# An antibody against an Actinomadura acyl carrier protein

The surface covered by this antibody Fv was a largely helical face of an acyl carrier protein from Actinomadura, together with the neighbouring loops. Aliphatic and aromatic side chains lay there among acidic and basic ones. All structures and binding effects described here came from computation, not from experiment.

Target sequence: MDGGQAHKLVAQAIERLTPDVDLGTLDDQADLRDELALDSIDFLVFVDMIGKQVGHLIQEYDYPVLTTVGGCVDYLQEQGSGSYVHTWS

Starting antibody: VH: QVQLQQSGAELVRAGSSVKMSCKASGYTGSLDVYNWVKQRPGQGLEWIGYIVTEDGEVSYNEKFKGKTTLTVDRSSSTAYMQLRSLTSEDAAVYFCARFSLTQAEGYVEYNPSWGQGTTLTVSS VL: DIQMTQTTSSLSASLGDRVTISCRASQDVKNRLNWYQQKPDGTVKLLIYYTDMLQSGVPSRFSGSGSGTDYSLTISNLEHEDIATYFCQQYLGKTYTFGGGTKLEIK

Modelled complex:
Amino acid sequence: MDGGQAHKLVAQAIERLTPDVDLGTLDDQADLRDELALDSIDFLVFVDMIGKQVGHLIQEYDYPVLTTVGGCVDYLQEQGSGSYVHTWS
Amino acid sequence: QVQLQQSGAELVRAGSSVKMSCKASGYTGSLDVYNWVKQRPGQGLEWIGYIVTEDGEVSYNEKFKGKTTLTVDRSSSTAYMQLRSLTSEDAAVYFCARFSLTQAEGYVEYNPSWGQGTTLTVSS
Amino acid sequence: DIQMTQTTSSLSASLGDRVTISCRASQDVKNRLNWYQQKPDGTVKLLIYYTDMLQSGVPSRFSGSGSGTDYSLTISNLEHEDIATYFCQQYLGKTYTFGGGTKLEIK
Repeated sequence: MDGGQAHKLVAQAIERLTPDVDLGTLDDQADLRDELALDSIDFLVFVDMIGKQVGHLIQEYDYPVLTTVGGCVDYLQEQGSGSYVHTWS
Repeated sequence: QVQLQQSGAELVRAGSSVKMSCKASGYTGSLDVYNWVKQRPGQGLEWIGYIVTEDGEVSYNEKFKGKTTLTVDRSSSTAYMQLRSLTSEDAAVYFCARFSLTQAEGYVEYNPSWGQGTTLTVSS
Repeated sequence: DIQMTQTTSSLSASLGDRVTISCRASQDVKNRLNWYQQKPDGTVKLLIYYTDMLQSGVPSRFSGSGSGTDYSLTISNLEHEDIATYFCQQYLGKTYTFGGGTKLEIK
């Protein structure tokens, strides 16, 4: 998927978990767990929400990169290219 | 899928300690939250505490501070709960629950799983 | 600590009925609210997480709703396998709390 679509999906998950946060003030490079005060369970649910929104494979060992908005967008762009299927399966 | 196997039933003398285990099998990751829950006969569920595998964070229900110690061994994928200074009030079924992401049909999903429970009987 | 109250401790209903189980928090839990089913044999499983998200493998006749301090679990088209005790649980912050449970029986 393109960066605009990826950013929108990340924003939707954030809004659901923290509806009172102004997304316009959130730095793409800020740590989501710290900025949004997400505990470990909140973060697990966040990753689940992202996976359900796109229907794409999110590997558990990859979720540490999902700690920033920018990291989430980059990850979703790579998964949406379809190259995942060709490179190692 | 992840399965949780809890250690067997315990009969323990009042005043002593017991250490129960909760072993995860199948896929395991770096971020798990193991919760422990007490249920006395005919009563509801009472939260004891959690331990996070990523950084070792623990949190206890105030009622169980000093009574309970939670630990985890990542190399064996096993969570432990120690109860000390046992009394008749500690006789209960104890559940562990692993809050984690698991692999399901080509994607990772949030899938907390519960162990079968460990029955603790306390003798005088 | 946040107290969770399920005012109905026991509920009788008929097969095919629609039932609603209520859960009230002593303060806003910001949708950090799960529902669990405990079968008569003692086994426990998650039904609903984060207020209204259906756990994989749970029939779609289960649904959750609510916000703030008031939350509900709805079971449509009640089946015999739904005989169980249902617990709500909040997980806002670092201290979690269960409701007292609602036992569902089929008459």

Numbering runs sequentially along each chain. Antibody residues are marked heavy or light, and unmarked residues belong to the target. Each variant was made from, and compared with, the best design at that point, called the parent.

## Heavy L31F + heavy D32T

In CDR-H1, heavy Leu31 packed against the target's Phe43, Leu44 and Tyr63, with a backbone hydrogen bond to Tyr63. Heavy Asp32 had no steady contact. Predicted binding was greatly reduced. Heavy Phe31 kept only the Tyr63 packing, and heavy Thr32 made no lasting contact. The ring may have fitted this hydrophobic patch poorly, though either substitution could have contributed.

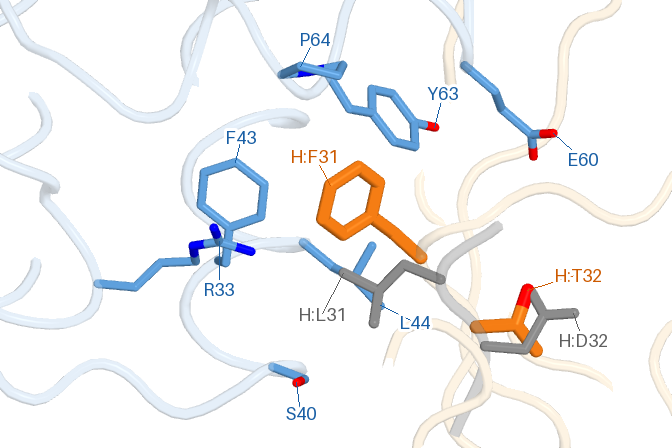
Heavy L31F + heavy D32T near Phe43, Leu44 and Tyr63, with old side chains gray, new ones orange and target residues blue. Throughout, dashed lines are the polar contacts of just the one model drawn; the description keeps to bonds found in a majority of the models.

## Heavy L101I + light Y50L

Heavy Leu101 in CDR-H3 rested on Leu44, Val47 and Tyr63. Light Tyr50 in CDR-L2 lay against Arg16, Leu17 and Met49 and hydrogen-bonded to the Arg16 backbone. The pair was predicted to destabilize the complex. Heavy Ile101 lost steady contact, while light Leu50 kept the packing and added Val45 but lacked the hydrogen bond. Either loss could have been responsible.

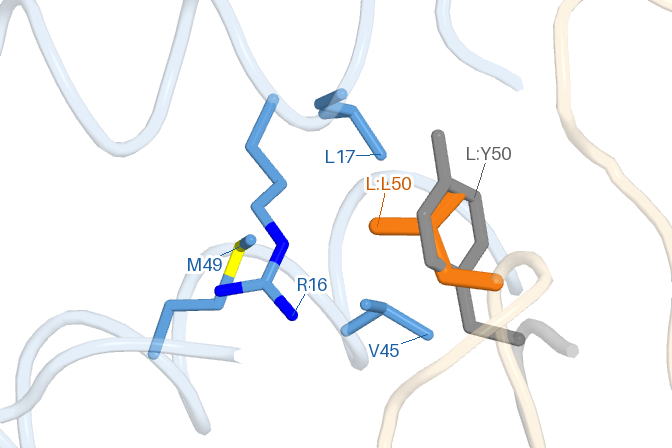
Light Y50L with Arg16, Leu17, Val45 and Met49.

## Light D52T + light Y91F

Light Asp52 in CDR-L2 formed a salt bridge with Arg16, and light Tyr91 in CDR-L3 packed on Ile41. Predicted binding fell sharply, and the complex could not be modelled reliably. Losing the charge opposite Arg16 was a plausible cause, but the tyrosine hydroxyl was removed too.

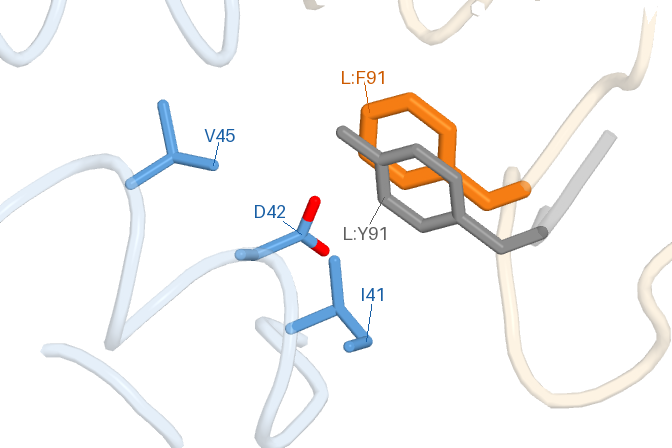
Light Y91F with Ile41, Asp42 and Val45.

## Heavy V108T + light Y96Q

Heavy Val108 in CDR-H3 formed a main-chain hydrogen bond with Ile58 and touched Ile58, Gln59 and Glu60. Light Tyr96 in CDR-L3 leaned on Ile41. Predicted binding improved, and this variant became the parent. Heavy Thr108 packed on Ile58 and hydrogen-bonded to its backbone, while light Gln96 only grazed Ile41. Heavy Leu101 also reached Asp48, and heavy Tyr107 reached Gly55. Threonine adds a hydroxyl to a valine-like shape, which may suit exposed backbone, but neither substitution was tested alone.

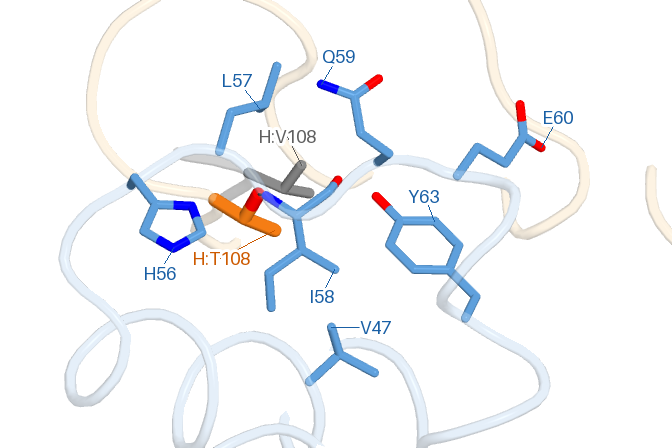
Heavy V108T beside Leu57, Ile58, Gln59 and Glu60.

## Heavy G29S + heavy V33I

In CDR-H1, heavy Gly29 brushed Glu60, and heavy Val33 packed on Ile41. Predicted binding was essentially unchanged, so the parent stayed. Heavy Ile33 spread onto Ser40 and Leu44, and heavy Ser29 lightly touched Glu60 and Tyr63. Heavy Leu101 left Asp48, perhaps offsetting the added packing.

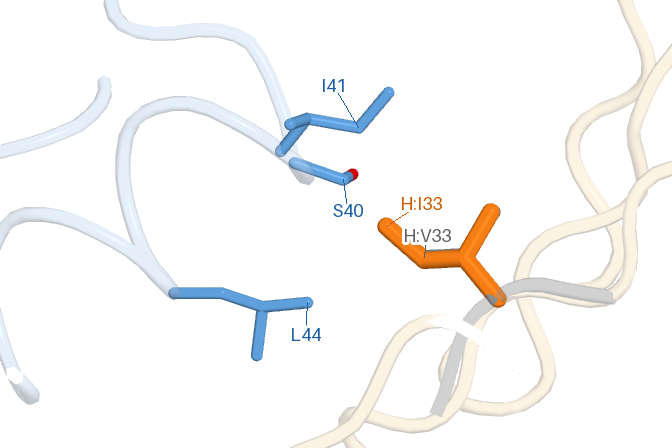
Heavy V33I with Ser40, Ile41 and Leu44.

## Heavy V52L + light Q96F

Heavy Val52 in CDR-H2 sat against Ser40, and light Gln96 was only just in reach of Ile41. The substitutions left predicted binding about the same and were not kept. Heavy Leu52 still met Ser40, light Phe96 packed on Ile41, and the light Gly93 backbone bonded to Asp39, while heavy Leu101 lost Asp48. An aromatic ring at light position 96 thus seemed dispensable.

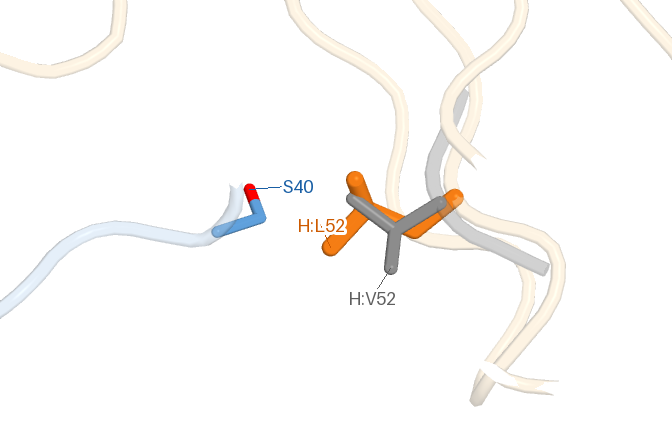
Heavy V52L next to Ser40.

## Heavy S100K + light D52G

Heavy Ser100 in CDR-H3 skimmed Leu44, and light Asp52 paired with Arg16. The variant was predicted to destabilize the complex severely, and no dependable binding geometry emerged. Both variants lacking light Asp52 had now behaved this way, suggesting that its salt bridge mattered. A long, charged lysine beside hydrophobic Leu44 could also have been at fault.

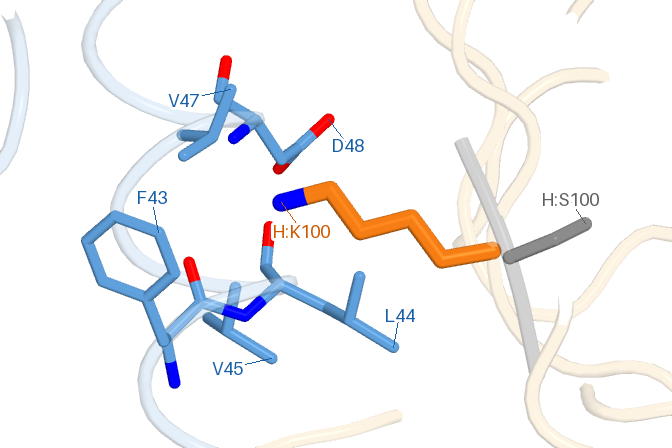
Heavy S100K, laid onto the parent's pose, with Phe43, Leu44, Val45, Val47 and Asp48.

## Heavy G106F + light Y91F

Heavy Gly106 in CDR-H3 made a main-chain hydrogen bond with Leu57, and light Tyr91 contacted Ile41. Predicted binding was reduced. Both interactions survived, but light Tyr49 lost its packing on Asp48 and light Tyr50 its bond to the Arg16 backbone. Lost glycine flexibility or the missing hydroxyl may have shifted the fit. Since a pose persisted, light Y91F alone seemed unlikely to explain the earlier result with light D52T.

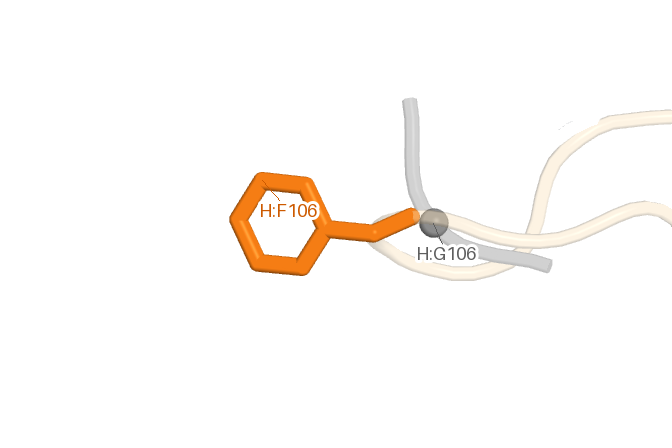
Heavy G106F, with no target residue close enough to be drawn.

## Heavy G29S + heavy F99I

Heavy Gly29 lay at the edge of Glu60, and heavy Phe99 in CDR-H3 covered Ile41. The variant had reduced predicted binding. Heavy Ser29 packed on Glu60, and heavy Ile99 met both Ile41 and Leu44, so the contacts did not explain the decline. The phenyl ring may have supported the surrounding loops.

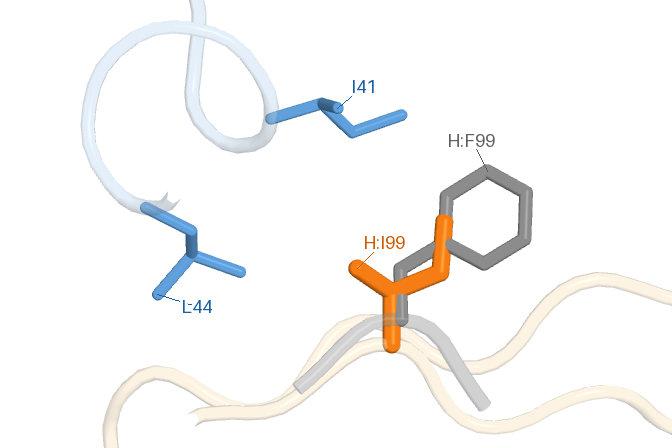
Heavy F99I with Ile41 and Leu44.

## Heavy L31Y + heavy F99V

Heavy Leu31 touched Phe43, Leu44 and Tyr63, while heavy Phe99 touched Ile41. A large reduction in predicted binding followed. Heavy Tyr31 exchanged Leu44 for Glu60, and heavy Val99 left Ile41 and scarcely reached Leu44. The salt bridge from heavy Glu54 to Arg33 disappeared, as did the packing of heavy Tyr110 on Leu44. Both rings tried at heavy position 31 had lost Leu44, suggesting that leucine fitted better, although neither was tested alone.

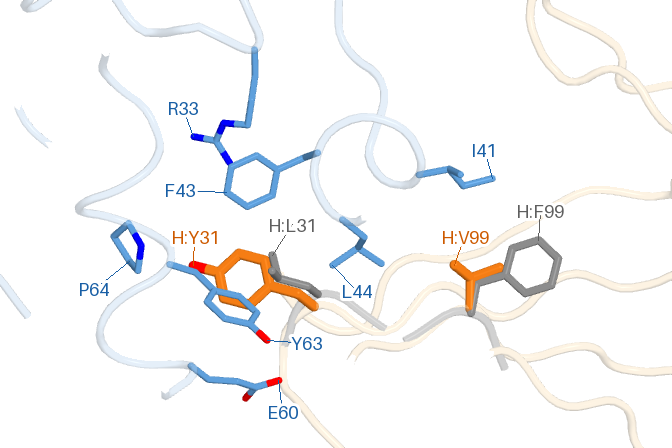
Heavy L31Y + heavy F99V with Arg33, Ile41, Phe43, Leu44, Glu60 and Tyr63.

## Light Y49R

Light Tyr49, a framework residue, packed on Asp48 and hydrogen-bonded to Asp48 and Lys52. Arginine greatly reduced predicted binding and left the pose uncertain. Although it could in principle pair with Asp48, it lacked the ring and would probably have placed positive charge near Lys52.

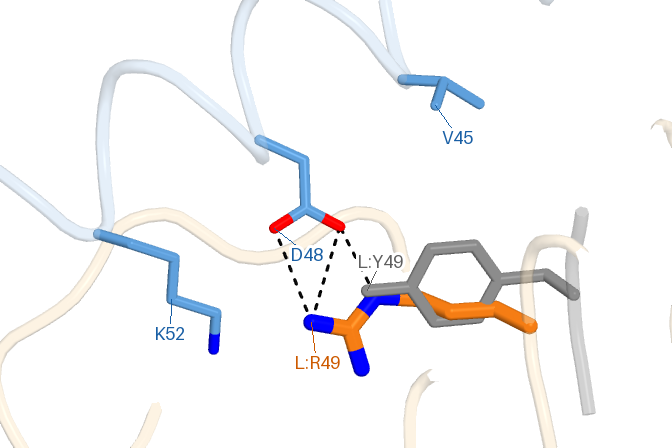
Light Y49R with Val45, Asp48 and Lys52.

## Light Y49P

The same tyrosine, bridging Asp48 and Lys52, was next replaced by proline. This was predicted to destabilize the complex strongly. Light Pro49 made no steady contact, and heavy Leu101 lost Asp48. Together, the two variants suggested a need for tyrosine's ring and its hydroxyl, which can both donate and accept hydrogen bonds.

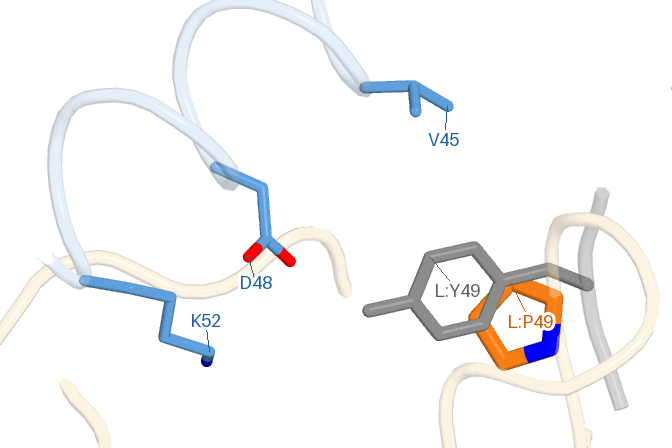
Light Y49P with Val45, Asp48 and Lys52.

## Heavy Y107I

Heavy Tyr107 in CDR-H3 rested against Gly55. Isoleucine improved predicted binding and was carried forward. It kept Gly55 and added packing on Lys52, although heavy Leu101 lost Asp48 and heavy Tyr110 lost Val45. The compact side chain probably fitted better against the hydrocarbon stem of the lysine.

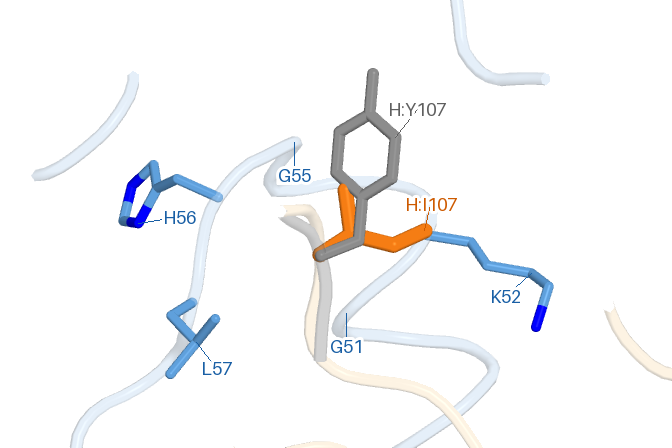
Heavy Y107I with Gly51, Lys52, Gly55 and His56.

## Heavy E109T

Heavy Glu109 in CDR-H3 formed a salt bridge with Lys52 but also lay near the like charge of Asp48. With threonine, predicted binding was reduced. Heavy Thr109 hydrogen-bonded to Asp48, and nearby residues gained packing on Val45, His56 and Leu57. Attraction to Lys52 had apparently been worth more than these gains and the relief of repulsion.

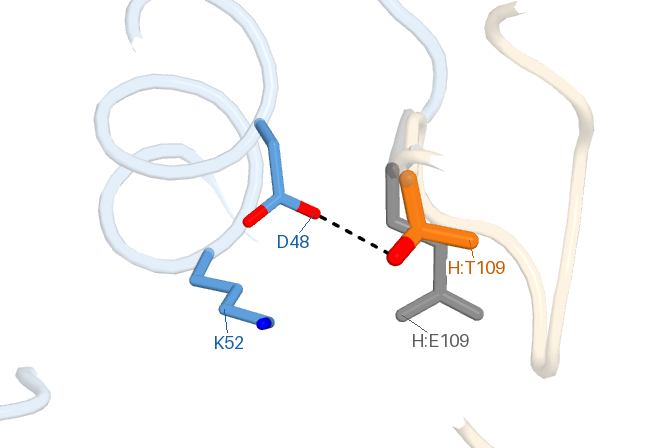
Heavy E109T with Asp48 and Lys52.

## Heavy L101T

Heavy Leu101 packed against Leu44, Val47 and Tyr63. Predicted binding dropped steeply with threonine. The shorter, polar side chain made only glancing contact with these residues, and heavy Ile107 came away from Lys52 and Gly55. Isoleucine had also lost the packing here. Both branch at the beta carbon, so leucine's more distant branch probably supplied the necessary reach.

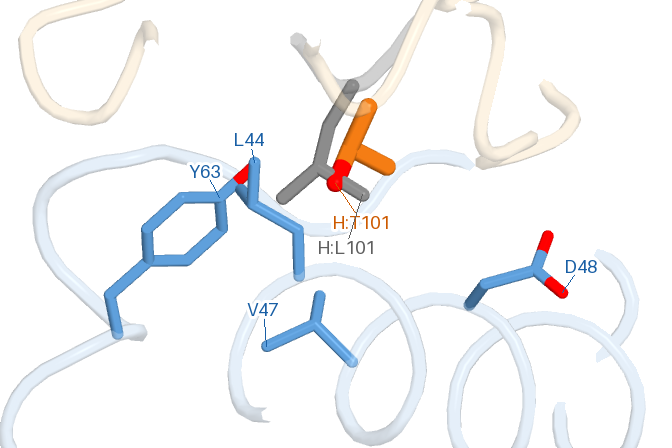
Heavy L101T with Leu44, Val47, Asp48 and Tyr63.

## Heavy G29S + heavy E109T

Heavy Gly29 grazed Glu60, and heavy Glu109 paired with Lys52 close to Asp48. The combination was predicted to destabilize the complex. Heavy Thr109 now hydrogen-bonded to both Asp48 and Lys52, while heavy Ser29 remained peripheral and heavy Ile107 lost Lys52. As with heavy E109T alone, neutral hydrogen bonds did not appear to replace the charge.

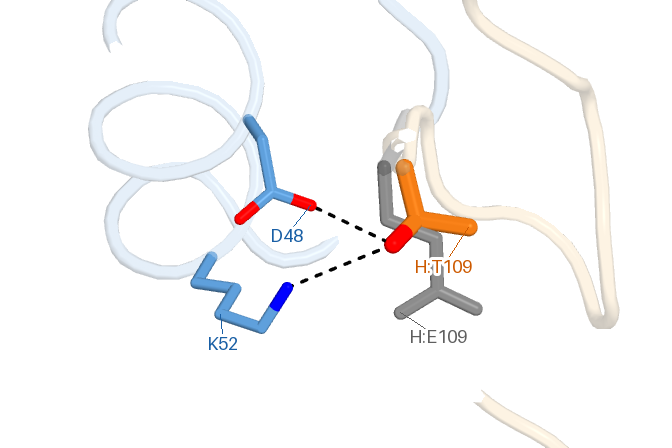
Heavy E109T, in the double variant, with Asp48 and Lys52.

## Heavy A104D

Heavy Ala104 in CDR-H3 had marginal contact with Leu57. Predicted binding showed no clear change, and the parent was retained. Heavy Asp104 was equally marginal, probably leaving its charge in solvent.

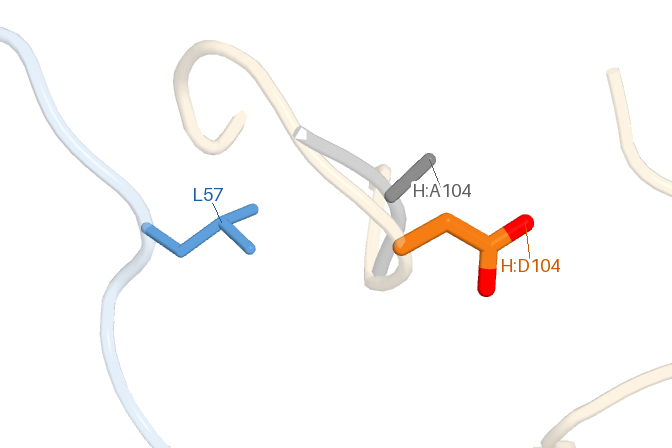
Heavy A104D near Leu57.

## Heavy V52L + heavy Y110L

Heavy Val52 contacted Ser40. Heavy Tyr110 in CDR-H3 packed on Leu44 and Asp48, with a backbone hydrogen bond to Asp48. Predicted binding was improved, and both substitutions were kept. Heavy Leu110 preserved the tyrosine's interactions, while heavy Leu52 only brushed Ser40. Heavy Ser30 gained packing on Glu60 and light Lys94 a salt bridge with Asp39, but heavy Glu109 lost its bridge to Lys52. A smaller residue at heavy position 110 may have let the antibody settle differently. Heavy V52L had appeared in a neutral pair before, but neither substitution was isolated.

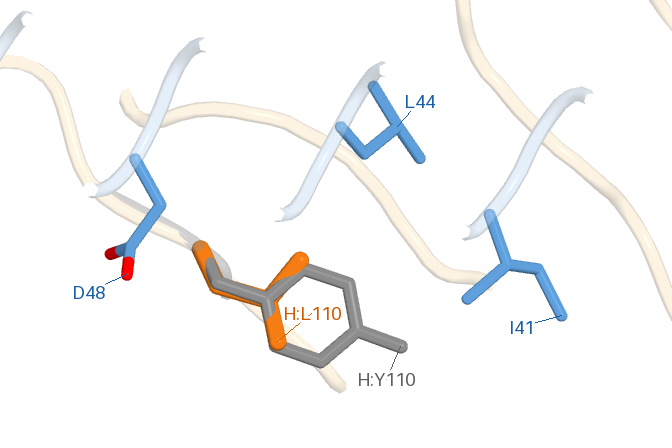
Heavy Y110L with Ile41, Leu44 and Asp48.

## The resulting design

This last variant was the best overall, combining heavy V52L + heavy Y107I + heavy V108T + heavy Y110L + light Y96Q. Its predicted binding was greatly improved over the start, and its interface was modelled with confidence.

Final antibody: VH: QVQLQQSGAELVRAGSSVKMSCKASGYTGSLDVYNWVKQRPGQGLEWIGYILTEDGEVSYNEKFKGKTTLTVDRSSSTAYMQLRSLTSEDAAVYFCARFSLTQAEGITELNPSWGQGTTLTVSS VL: DIQMTQTTSSLSASLGDRVTISCRASQDVKNRLNWYQQKPDGTVKLLIYYTDMLQSGVPSRFSGSGSGTDYSLTISNLEHEDIATYFCQQYLGKTQTFGGGTKLEIK

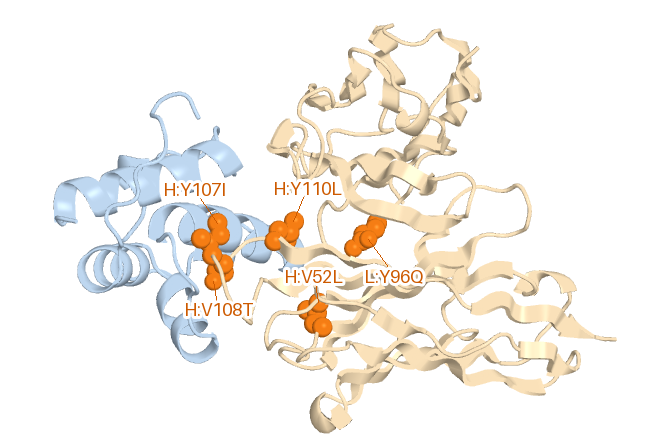
The final complex, with the target pale blue, the antibody pale orange and the substituted side chains as orange spheres.

## What the target wants from a binder

The predictions favored well-fitted nonpolar side chains on the central patch: leucine at heavy positions 31 and 101 against Phe43, Leu44, Val47 and Tyr63, and heavy Phe99 with light Tyr91 on Ile41. In CDR-H3 they favored heavy Ile107 against Lys52 and Gly55. Heavy Thr108 at the Ile58 backbone and heavy Leu110 on Leu44 and Asp48 were also favored, though only as members of pairs.

At the charged rim, the predictions favored light Tyr49 between Asp48 and Lys52, and probably light Tyr50 beside Arg16 and Leu17. They also supported heavy Glu109 near Lys52 and, less directly, light Asp52 near Arg16, although neither salt bridge featured in the final model. Its charge pairs were heavy Glu54 with Arg33, light Arg32 with Asp42, and light Lys94 with Asp39.

The predictions argued against replacing light Tyr49, putting beta-branched residues at heavy position 101, or removing those acidic side chains. With evidence from pairs alone, they also disfavored rings at heavy position 31 and smaller residues at heavy position 99. Extra contacts did not by themselves improve predicted binding.